# Side-chain requirements for a minibinder against a sulfatase N-terminal domain-containing protein

A site built largely from loops poses a mixed chemical problem. On this sulfatase N-terminal domain-containing protein, leucines and prolines lie among backbone polar groups and charged side chains, so a binder must cover nonpolar surface while compensating the polar groups from which it displaces water.

Target sequence: MGLSAGLGHNGGPELAGLSWRGHCWRTARARLLPNLPLEVVRLRVRRAAELGLDYKTYAGIRASTGHDLVAFLFSSNALRILRQGQALPADRAVKLGAIQSTRLIGLAVPPLAAQTLAEAAPILAQTHSAPPLLGSFNQARDQLRAVLGKTPSDTVLLIGDHGLEAEWCAAGRLAGYLPAARYFGA

Starting minibinder of 69 residues: MDAFYRELNRRVDALERSGEIRFNARRLEEFLEYLRSRREIYRDDPNYRRLYASAKELYERLARAIAAQ

Co-folded model of the target and the binder:
């Protein structure tokens, strides 16, 4: 059963026998039939919780991209691992441990090495060097393409800590950017 | 750390040459804020102080150029 709701199709015959021509006569009949937004909302509330996102944020991402999320990118700054010897804070470890059915990818911001980030946060499925600070748009784009491989970029959410990291969202064509303060609460 | 410092100074200098003066000033402002937030971590690193001074000097030059427009 295809669930391609929202993709209206033009004139011509229906769909599936529903001749929704225009908007007025079918709109009147649709208003009489019960709408079942509760079940859709419940599914999206559950998925938002699995991702550690509030509903409004998750629903907004779905509306803008049309896709669920399959991965997160976390900058090392968002994880508060700023130099060798620092550990992933307990509040962040708890939240990351609760995330389900999504890849957790770390971006080590220099001078922190990707291997050091991986050792400090073994919950991350992958770690890579972050795009260079103050680098070009193309440098960020190329690095993020290498990090994501075949993963569609608009299914990936970036959690970062400052405006220079927010630039990566546009360069990588990511699903969005969310500040660490909003994601982790601090 | 010396290689890291040299590369970032190179990028700071490149911003002066790259055009878009208001965009570059904004990026430098974000970078200065980033450095300030790491001040306690790197306060004893002379490379940090040199990098901050370079970025601040360039930012001030760009700000003066913008004000002169």
């Amino acid at each position: 059963m295809g669930l391609s709701a929202g993709l209206g199709h033009n004139g011509g015959p229906e769909l599936a026998g529903l001749s929704w021509r225009g908007h007025c006569w079918r709109t009147a009949r649709a208003r009489l039939l019960p709408n079942l937004p509760l079940e859709v909302v419940r599914l999206r509330v559950r998925r938002a919780a699995e991702l550690g996102l509030d509903y409004k944020t998750y629903a907004g991402i779905r509306a803008s991209t049309g896709h669920d999320l399959v991965a997160f990118l976390f900058s090392s700054n968002a994880l508060r691992i700023l130099r060798q010897g620092q550990a992933l804070p307990a509040d962040r470890a708890v939240k990351l441990g609760a995330i389900q059915s999504t890849r957790l990818i770390g971006l080590a911001v220099p001078p922190l090495a990707a291997q050091t980030l991986a050792e400090a946060a073994p919950i991350l499925a992958q770690t890579h060097s972050a795009p260079p600070l103050l680098g070009s748009f193309n440098q960020a784009r190329d690095q993020l393409r290498a990090v994501l491989g075949k993963t569609p970029s608009d299914t990936v959410l970036l959690i970062g800590d400052h405006g220079l990291e927010a630039e990566w969202c546009a360069a990588g064509r990511l699903a969005g950017y969310l500040p660490a303060a909003r994601y982790f609460g601090a | 750390m010396d290689a890291f410092y040299r590369e970032l100074n190179r990028r700071v200098d490149a911003l002066e040459r790259s055009g878009e003066i208001r965009f570059n000033a904004r990026r430098l402002e974000e970078f200065l804020e980033y450095l300030r937030s790491r001040r306690e971590i790197y306060r004893d690193d002379p490379n940090y102080r040199r990098l901050y001074a370079s970025a601040k000097e360039l930012y001030e030059r760009l700000a003066r150029a913008i004000a002169a427009q």

All structures and binding outcomes described here came from a structure prediction model rather than from measurement.

In the starting complex, the binder's first helix ran from target Pro110 and Pro111 to the loop around Leu134. Its second helix also met Leu134 and reached the target regions around Leu164 and Leu82. A script chose the substitutions, and each mutant was built from and compared with the best design so far, termed the incumbent.

(1) Val12→Ile + Ile41→Leu ranked higher and became the incumbent. Binder residue 12 still only grazed target Leu134, while residue 41, in the second helix, still rested against target Leu82 and Arg83 and kept its backbone hydrogen bond to the latter. Binder Phe23 newly met target Trp20, but the nearly unchanged contacts offered no clear explanation.

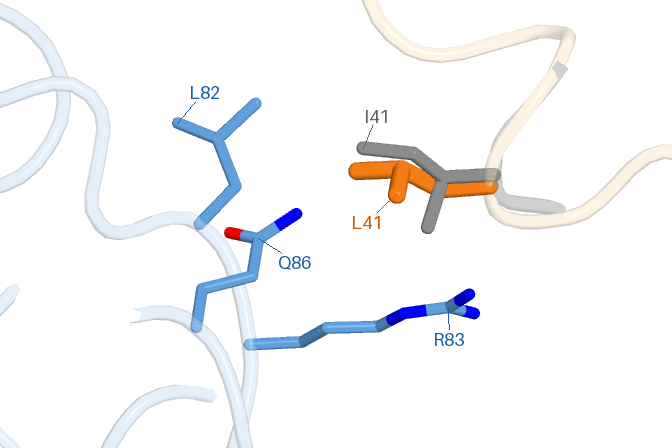
Ile41→Leu near target Leu82, Arg83 and Gln86, with the old binder overlaid on the new pose, the old side chain gray, the new one orange and target residues blue. Here and below, any dashes link polar atoms that lie close in one sampled model; some don't hold up in repeat predictions, and the text doesn't count them.

(2) Glu20→Gln + Phe31→Trp was predicted to bind far worse and was discarded. Binder Glu20, in a loop, had touched target Gly8, and Phe31, in the second helix, had lain against target Leu134 and Leu164. The mutant could not be placed reliably. The larger indole may not have fitted between the leucines, although neither substitution was tested alone.

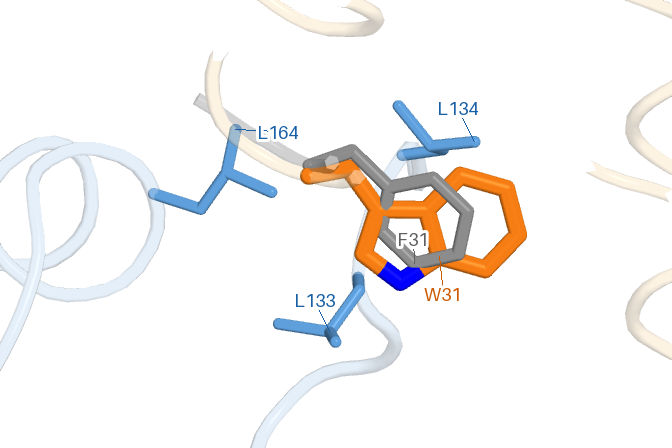
Phe31→Trp beside target Leu133, Leu134 and Leu164.

(3) Glu7→Asp outperformed the incumbent in silico and was carried forward. This first-helix glutamate had made no persistent contact, and the aspartate only brushed target Pro132. The binder shifted, however: its Arg11 exchanged a hydrogen bond to the target's Leu133 backbone for one to Gln139, and its Arg38 gained a salt bridge with target Asp161. The shorter side chain therefore probably helped indirectly.

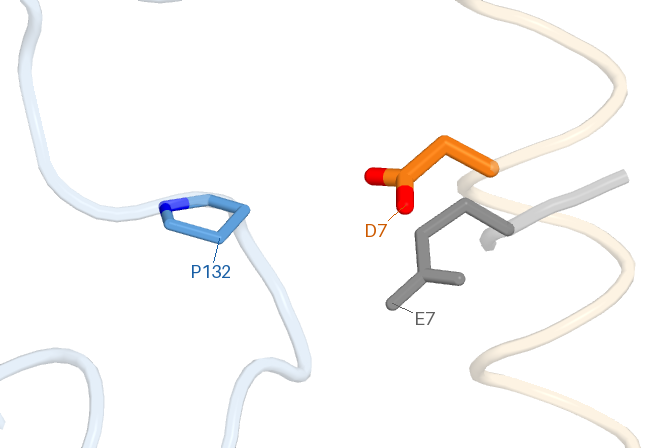
Glu7→Asp beside target Pro132.

(4) Arg27→Glu + Tyr34→Val ranked far lower and was rejected. In the second helix, Arg27 had contacted target Leu134, hydrogen-bonded to the Gly135 backbone and formed a salt bridge with Glu167. Binder Tyr34 had lain against target Asn77, Leu133 and His162, hydrogen-bonding to the first. No dependable arrangement emerged for the mutant, plausibly because of repulsion from Glu167, loss of the aromatic ring, or both.

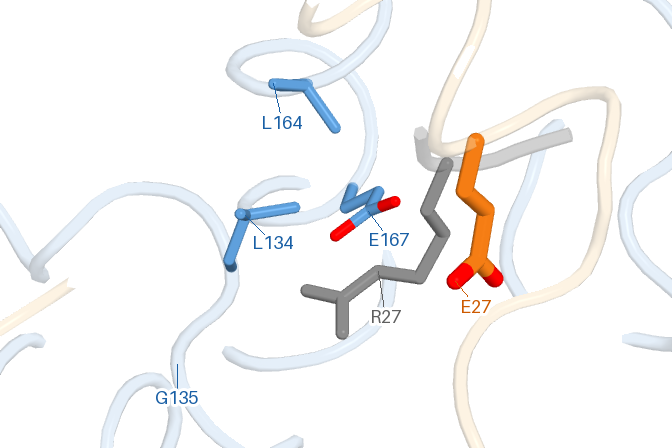
Arg27→Glu, overlaid on the earlier pose, with target Leu134, Gly135, Leu164 and Glu167.

(5) Ala14→Glu + Arg27→Lys ranked about level with the incumbent, which was retained. Binder position 14, in the first helix, had no lasting target contact in either form. Despite a shift in pose, Lys27 preserved the interactions with target Leu134, Gly135 and Glu167, suggesting that another long, cationic side chain could serve here.

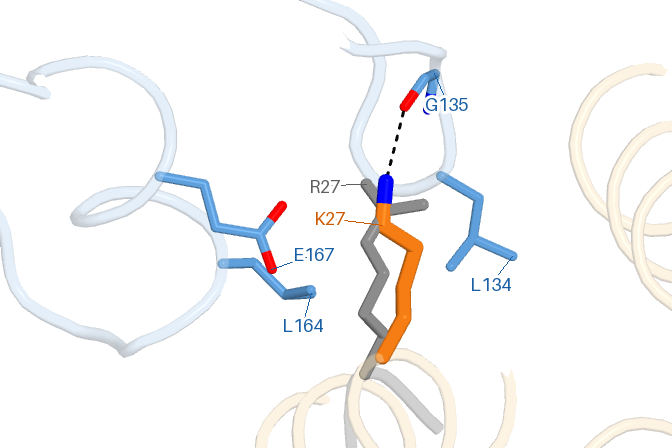
Arg27→Lys with target Leu134, Gly135, Leu164 and Glu167.

(6) Phe4→Pro + Arg27→Lys was much less likely to bind, by the model, and was dropped. Binder Phe4 had covered target Pro110 and Pro111, whereas proline reached only Pro111. Lys27 kept the hydrogen bond and salt bridge, but the binder moved and its Glu30 approached the like charge of target Glu167. Since lysine had been tolerated in the previous mutant, suspicion fell on the proline, which removed an aromatic face and may have disturbed the first helix.

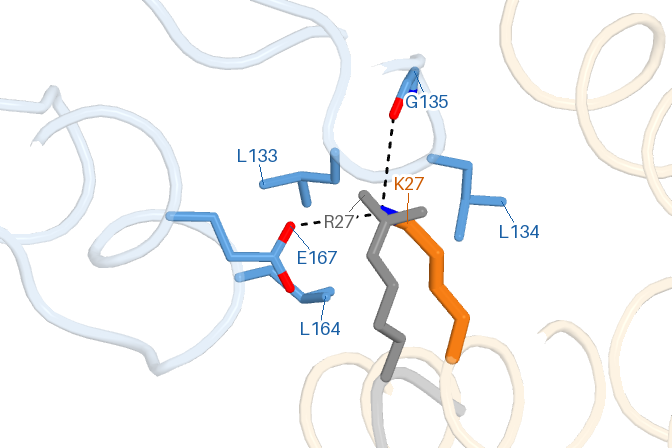
Arg27→Lys with target Leu133, Leu134, Gly135, Leu164 and Glu167.

(7) Arg11→Leu underperformed severely in silico and was not kept. From the first helix, the arginine had extended along target Pro132, Leu134 and Gly135 and hydrogen-bonded to Gln139; leucine touched only Leu134. The pose changed, and although binder Ala3 and Asp7 gained contacts, Phe4, Leu15 and Arg38 lost some. Hydrophobicity apparently could not replace arginine's reach and polar tip.

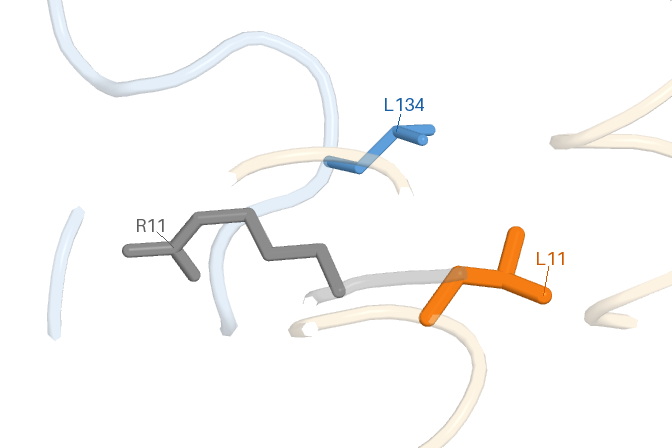
Arg11→Leu beside target Leu134, with the old binder overlaid on the new pose.

(8) Arg38→Asn + Glu57→Arg was predicted to bind better, and both substitutions were adopted. In the second helix, Asn38 gave up arginine's hydrogen bond to target Asn77 and salt bridge with Asp161, and scarcely reached Leu82. Binder residue 57, in the third helix, had no regular target partner before or after. A shift brought binder Leu8 onto target Leu133 and binder Arg27 onto target Leu164. This packing may have outweighed the polar losses, but neither substitution could be credited separately.

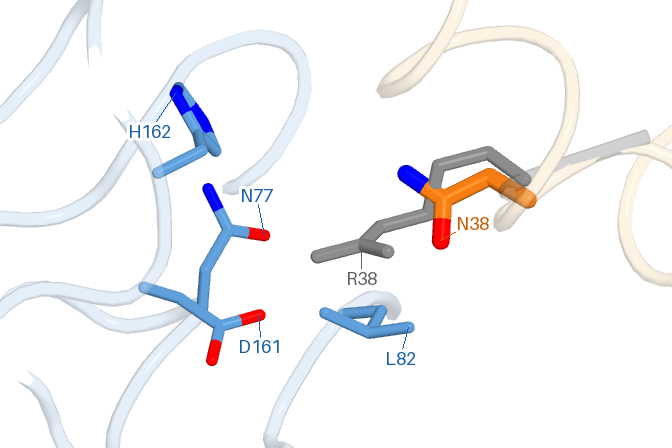
Arg38→Asn with target Asn77, Leu82, Asp161 and His162.

(9) Leu8→Lys + Tyr42→Phe ranked far lower, leaving the incumbent in place. Lys8, in the first helix, still lay against target Leu133 and added a hydrogen bond to its backbone, while Phe42 lost tyrosine's glancing contacts with target Leu82 and Pro111. Binder Tyr34 no longer packed against target Asn77, and binder Leu41 lost its packing with target Leu82 and hydrogen bond to Arg83. Either a charge beside nonpolar surface or the missing hydroxyl could have been responsible.

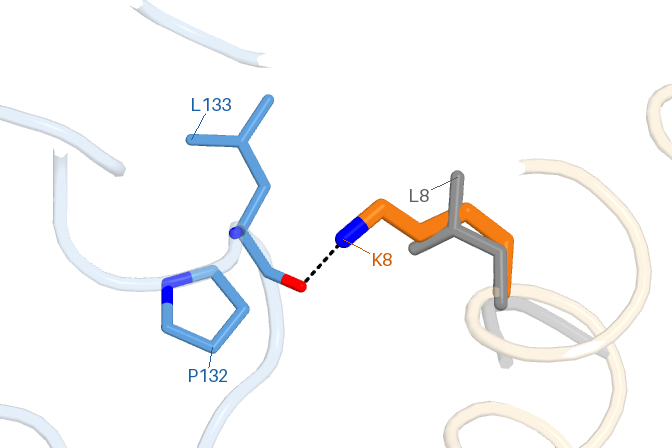
Leu8→Lys near target Pro132 and Leu133, with the old binder overlaid on the new pose.

(10) Asn38→Arg + Ala53→Asp left predicted binding essentially unchanged and was not adopted. Arg38 recovered its interactions with target Asn77, Leu82 and Asp161, while position 53, in the binder's third helix, remained uninvolved. The restored polar bonds may have done little more than repay the cost of desolvation.

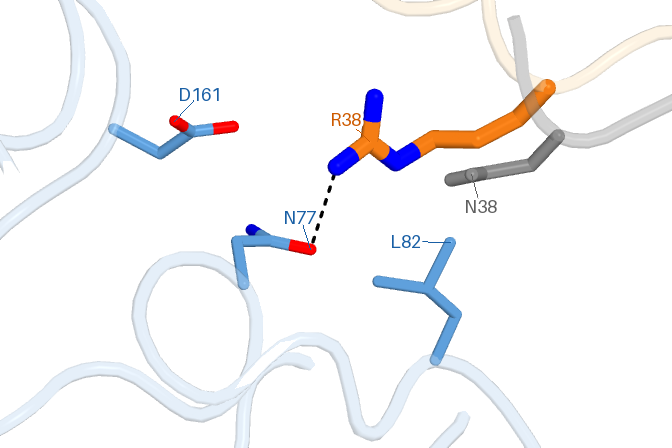
Asn38→Arg with target Asn77, Leu82 and Asp161.

(11) Arg27→Phe was predicted to bind far worse and was rejected. The ring maintained contact with target Leu134 and Leu164 but could supply neither the hydrogen bond to Gly135 nor the salt bridge with Glu167. Binder Leu15 and Tyr34 also lost packing. This single substitution suggested that position 27 needed its charged, hydrogen-bonding end.

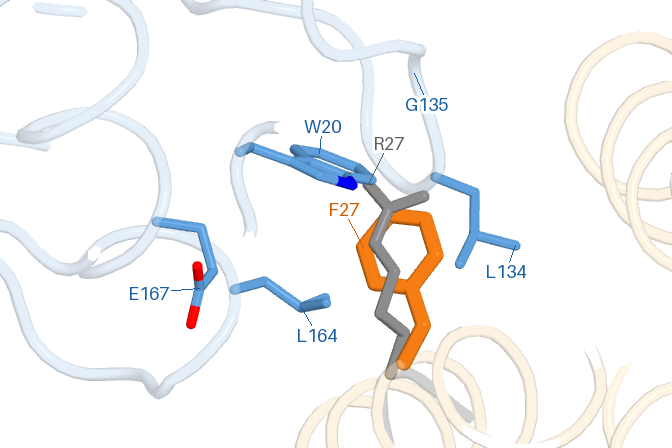
Arg27→Phe with target Trp20, Leu134, Gly135, Leu164 and Glu167.

(12) Phe4→Trp + Ile66→Val performed comparably in silico, so the incumbent stood. Trp4 covered target Pro110 and Pro111 as phenylalanine had, adding a hydrogen bond to the Pro110 backbone. Third-helix residue 66 engaged the target in neither form. Elsewhere, binder Phe23 met target Gly12, and binder Leu8 left target Leu133.

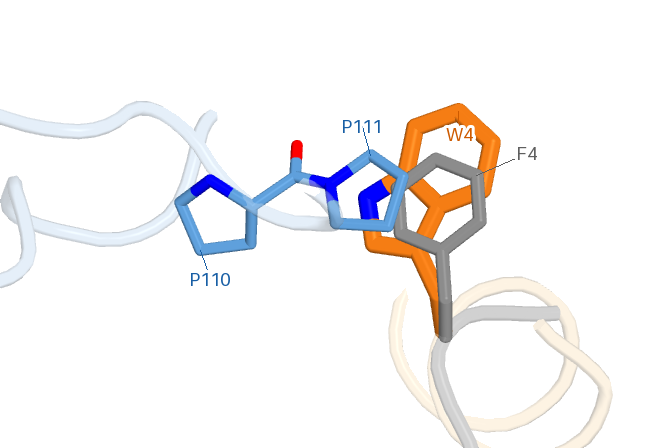
Phe4→Trp beside target Pro110 and Pro111.

(13) Glu30→Asn + Asn38→Ser ranked lower and was set aside. In the second helix, Asn30 stayed against target Gly163 and Leu164 but lacked glutamate's hydrogen bond to the Gly163 backbone. Ser38 lost the marginal contact with target Leu82, and binder Arg27 traded packing against target Leu164 for a hydrogen bond to the Leu134 backbone. The decline could not be assigned to either shortened side chain.

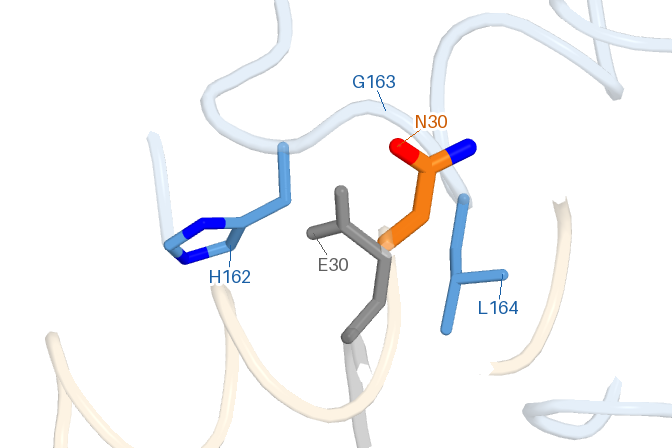
Glu30→Asn with target His162, Gly163 and Leu164.

(14) Phe4→Trp alone was about as likely to bind as the incumbent, by the model, and was not retained. The indole again lay over target Pro110 and Pro111 and hydrogen-bonded to the Pro110 backbone. Aromatic faces pair well with proline rings, and phenylalanine seemed already sufficient.

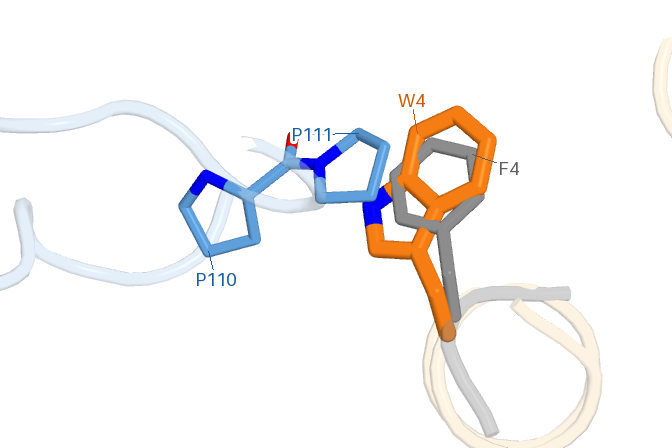
Phe4→Trp with target Pro110 and Pro111.

(15) Arg11→Ser + Arg27→Lys underperformed in silico and was discarded. Ser11 still touched target Leu134 but lost Pro132 and Gln139; Lys27 kept its bonds to target Gly135 and Glu167 but lost Leu164. Binder Leu15 also parted from target Leu134, and binder Glu30 lost its hydrogen bond. The result was consistent with a need for length and polarity at position 11, although the lysine may have contributed.

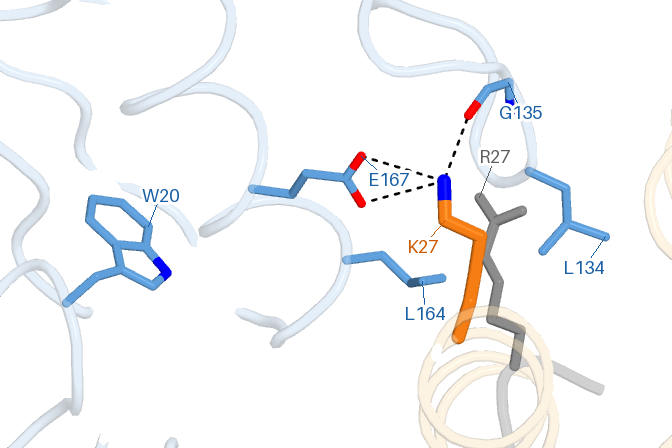
Arg27→Lys with target Trp20, Leu134, Gly135, Leu164 and Glu167.

(16) Glu30→Leu ranked about the same and did not displace the incumbent. Leucine remained against target Gly163 and Leu164 without the hydrogen bond, and binder Arg27 lost contact with target Leu164. That bond thus appeared dispensable, at least when a nonpolar side chain covered the same surface.

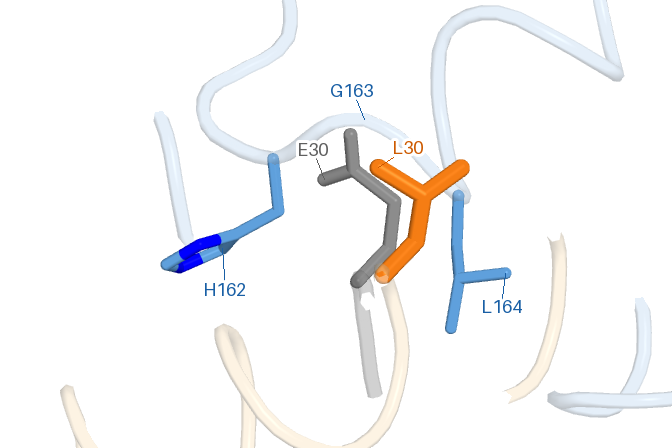
Glu30→Leu with target His162, Gly163 and Leu164.

(17) Glu30→Leu + Ala63→Val was predicted to bind about equally well and was not carried forward. Leu30 again covered target Gly163 and Leu164, and both it and binder Tyr34 gained backbone hydrogen bonds to target His162, while binder Arg27 left target Leu164. Position 63, in the third helix, formed no stable contact with either side chain.

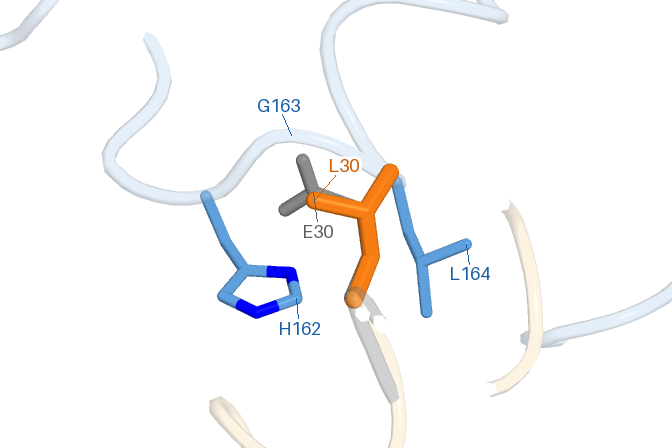
Glu30→Leu near target His162, Gly163 and Leu164, with the old binder overlaid on the new pose.

The best design overall was mutant 8, which carried Glu7→Asp + Val12→Ile + Arg38→Asn + Ile41→Leu + Glu57→Arg. It ranked far higher than the starting design, and its interface was predicted with confidence.

Final sequence: MDAFYRDLNRRIDALERSGEIRFNARRLEEFLEYLRSNRELYRDDPNYRRLYASAKRLYERLARAIAAQ

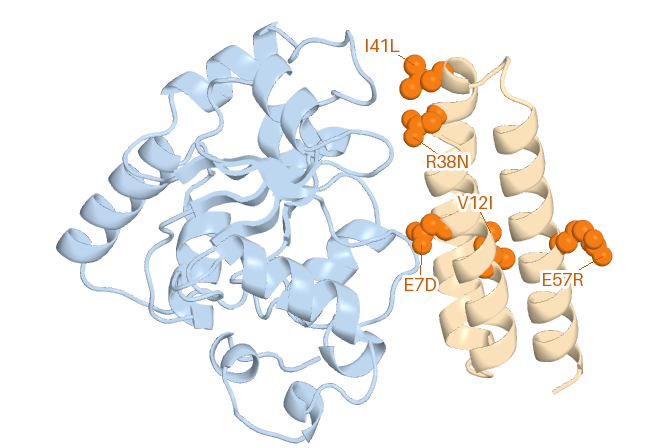
The final complex, with the target pale blue, the binder pale orange and side chains differing from the start as orange spheres.

The gains arose from substitutions around a retained set of central contacts, for which the predictions favored long, cationic side chains at binder positions 11 and 27. Arg11 lay along target Pro132 and Leu134 and reached Gln139, while Arg27 joined the target's Gly135 backbone to Glu167, a role that lysine filled without penalty in one mutant. Around them, binder Leu8, Leu15 and Phe31 covered target Leu133, Leu134 and Leu164, and binder Tyr34 met target Asn77, Leu133 and His162. The model also favored an aromatic ring at position 4, phenylalanine or tryptophan, over target Pro110 and Pro111, and an aliphatic residue at position 41 against target Leu82. Binder position 30 accepted glutamate or leucine, and position 38 asparagine or arginine.

The predictions most directly disfavored nonpolar replacements for Arg11 or Arg27. On the weaker evidence of paired substitutions, they also argued against proline at binder position 4, lysine at 8, serine at 11, glutamate at 27, asparagine at 30, tryptophan at 31 and valine at 34. Additional hydrogen bonds or salt bridges did not in themselves ensure better predicted binding.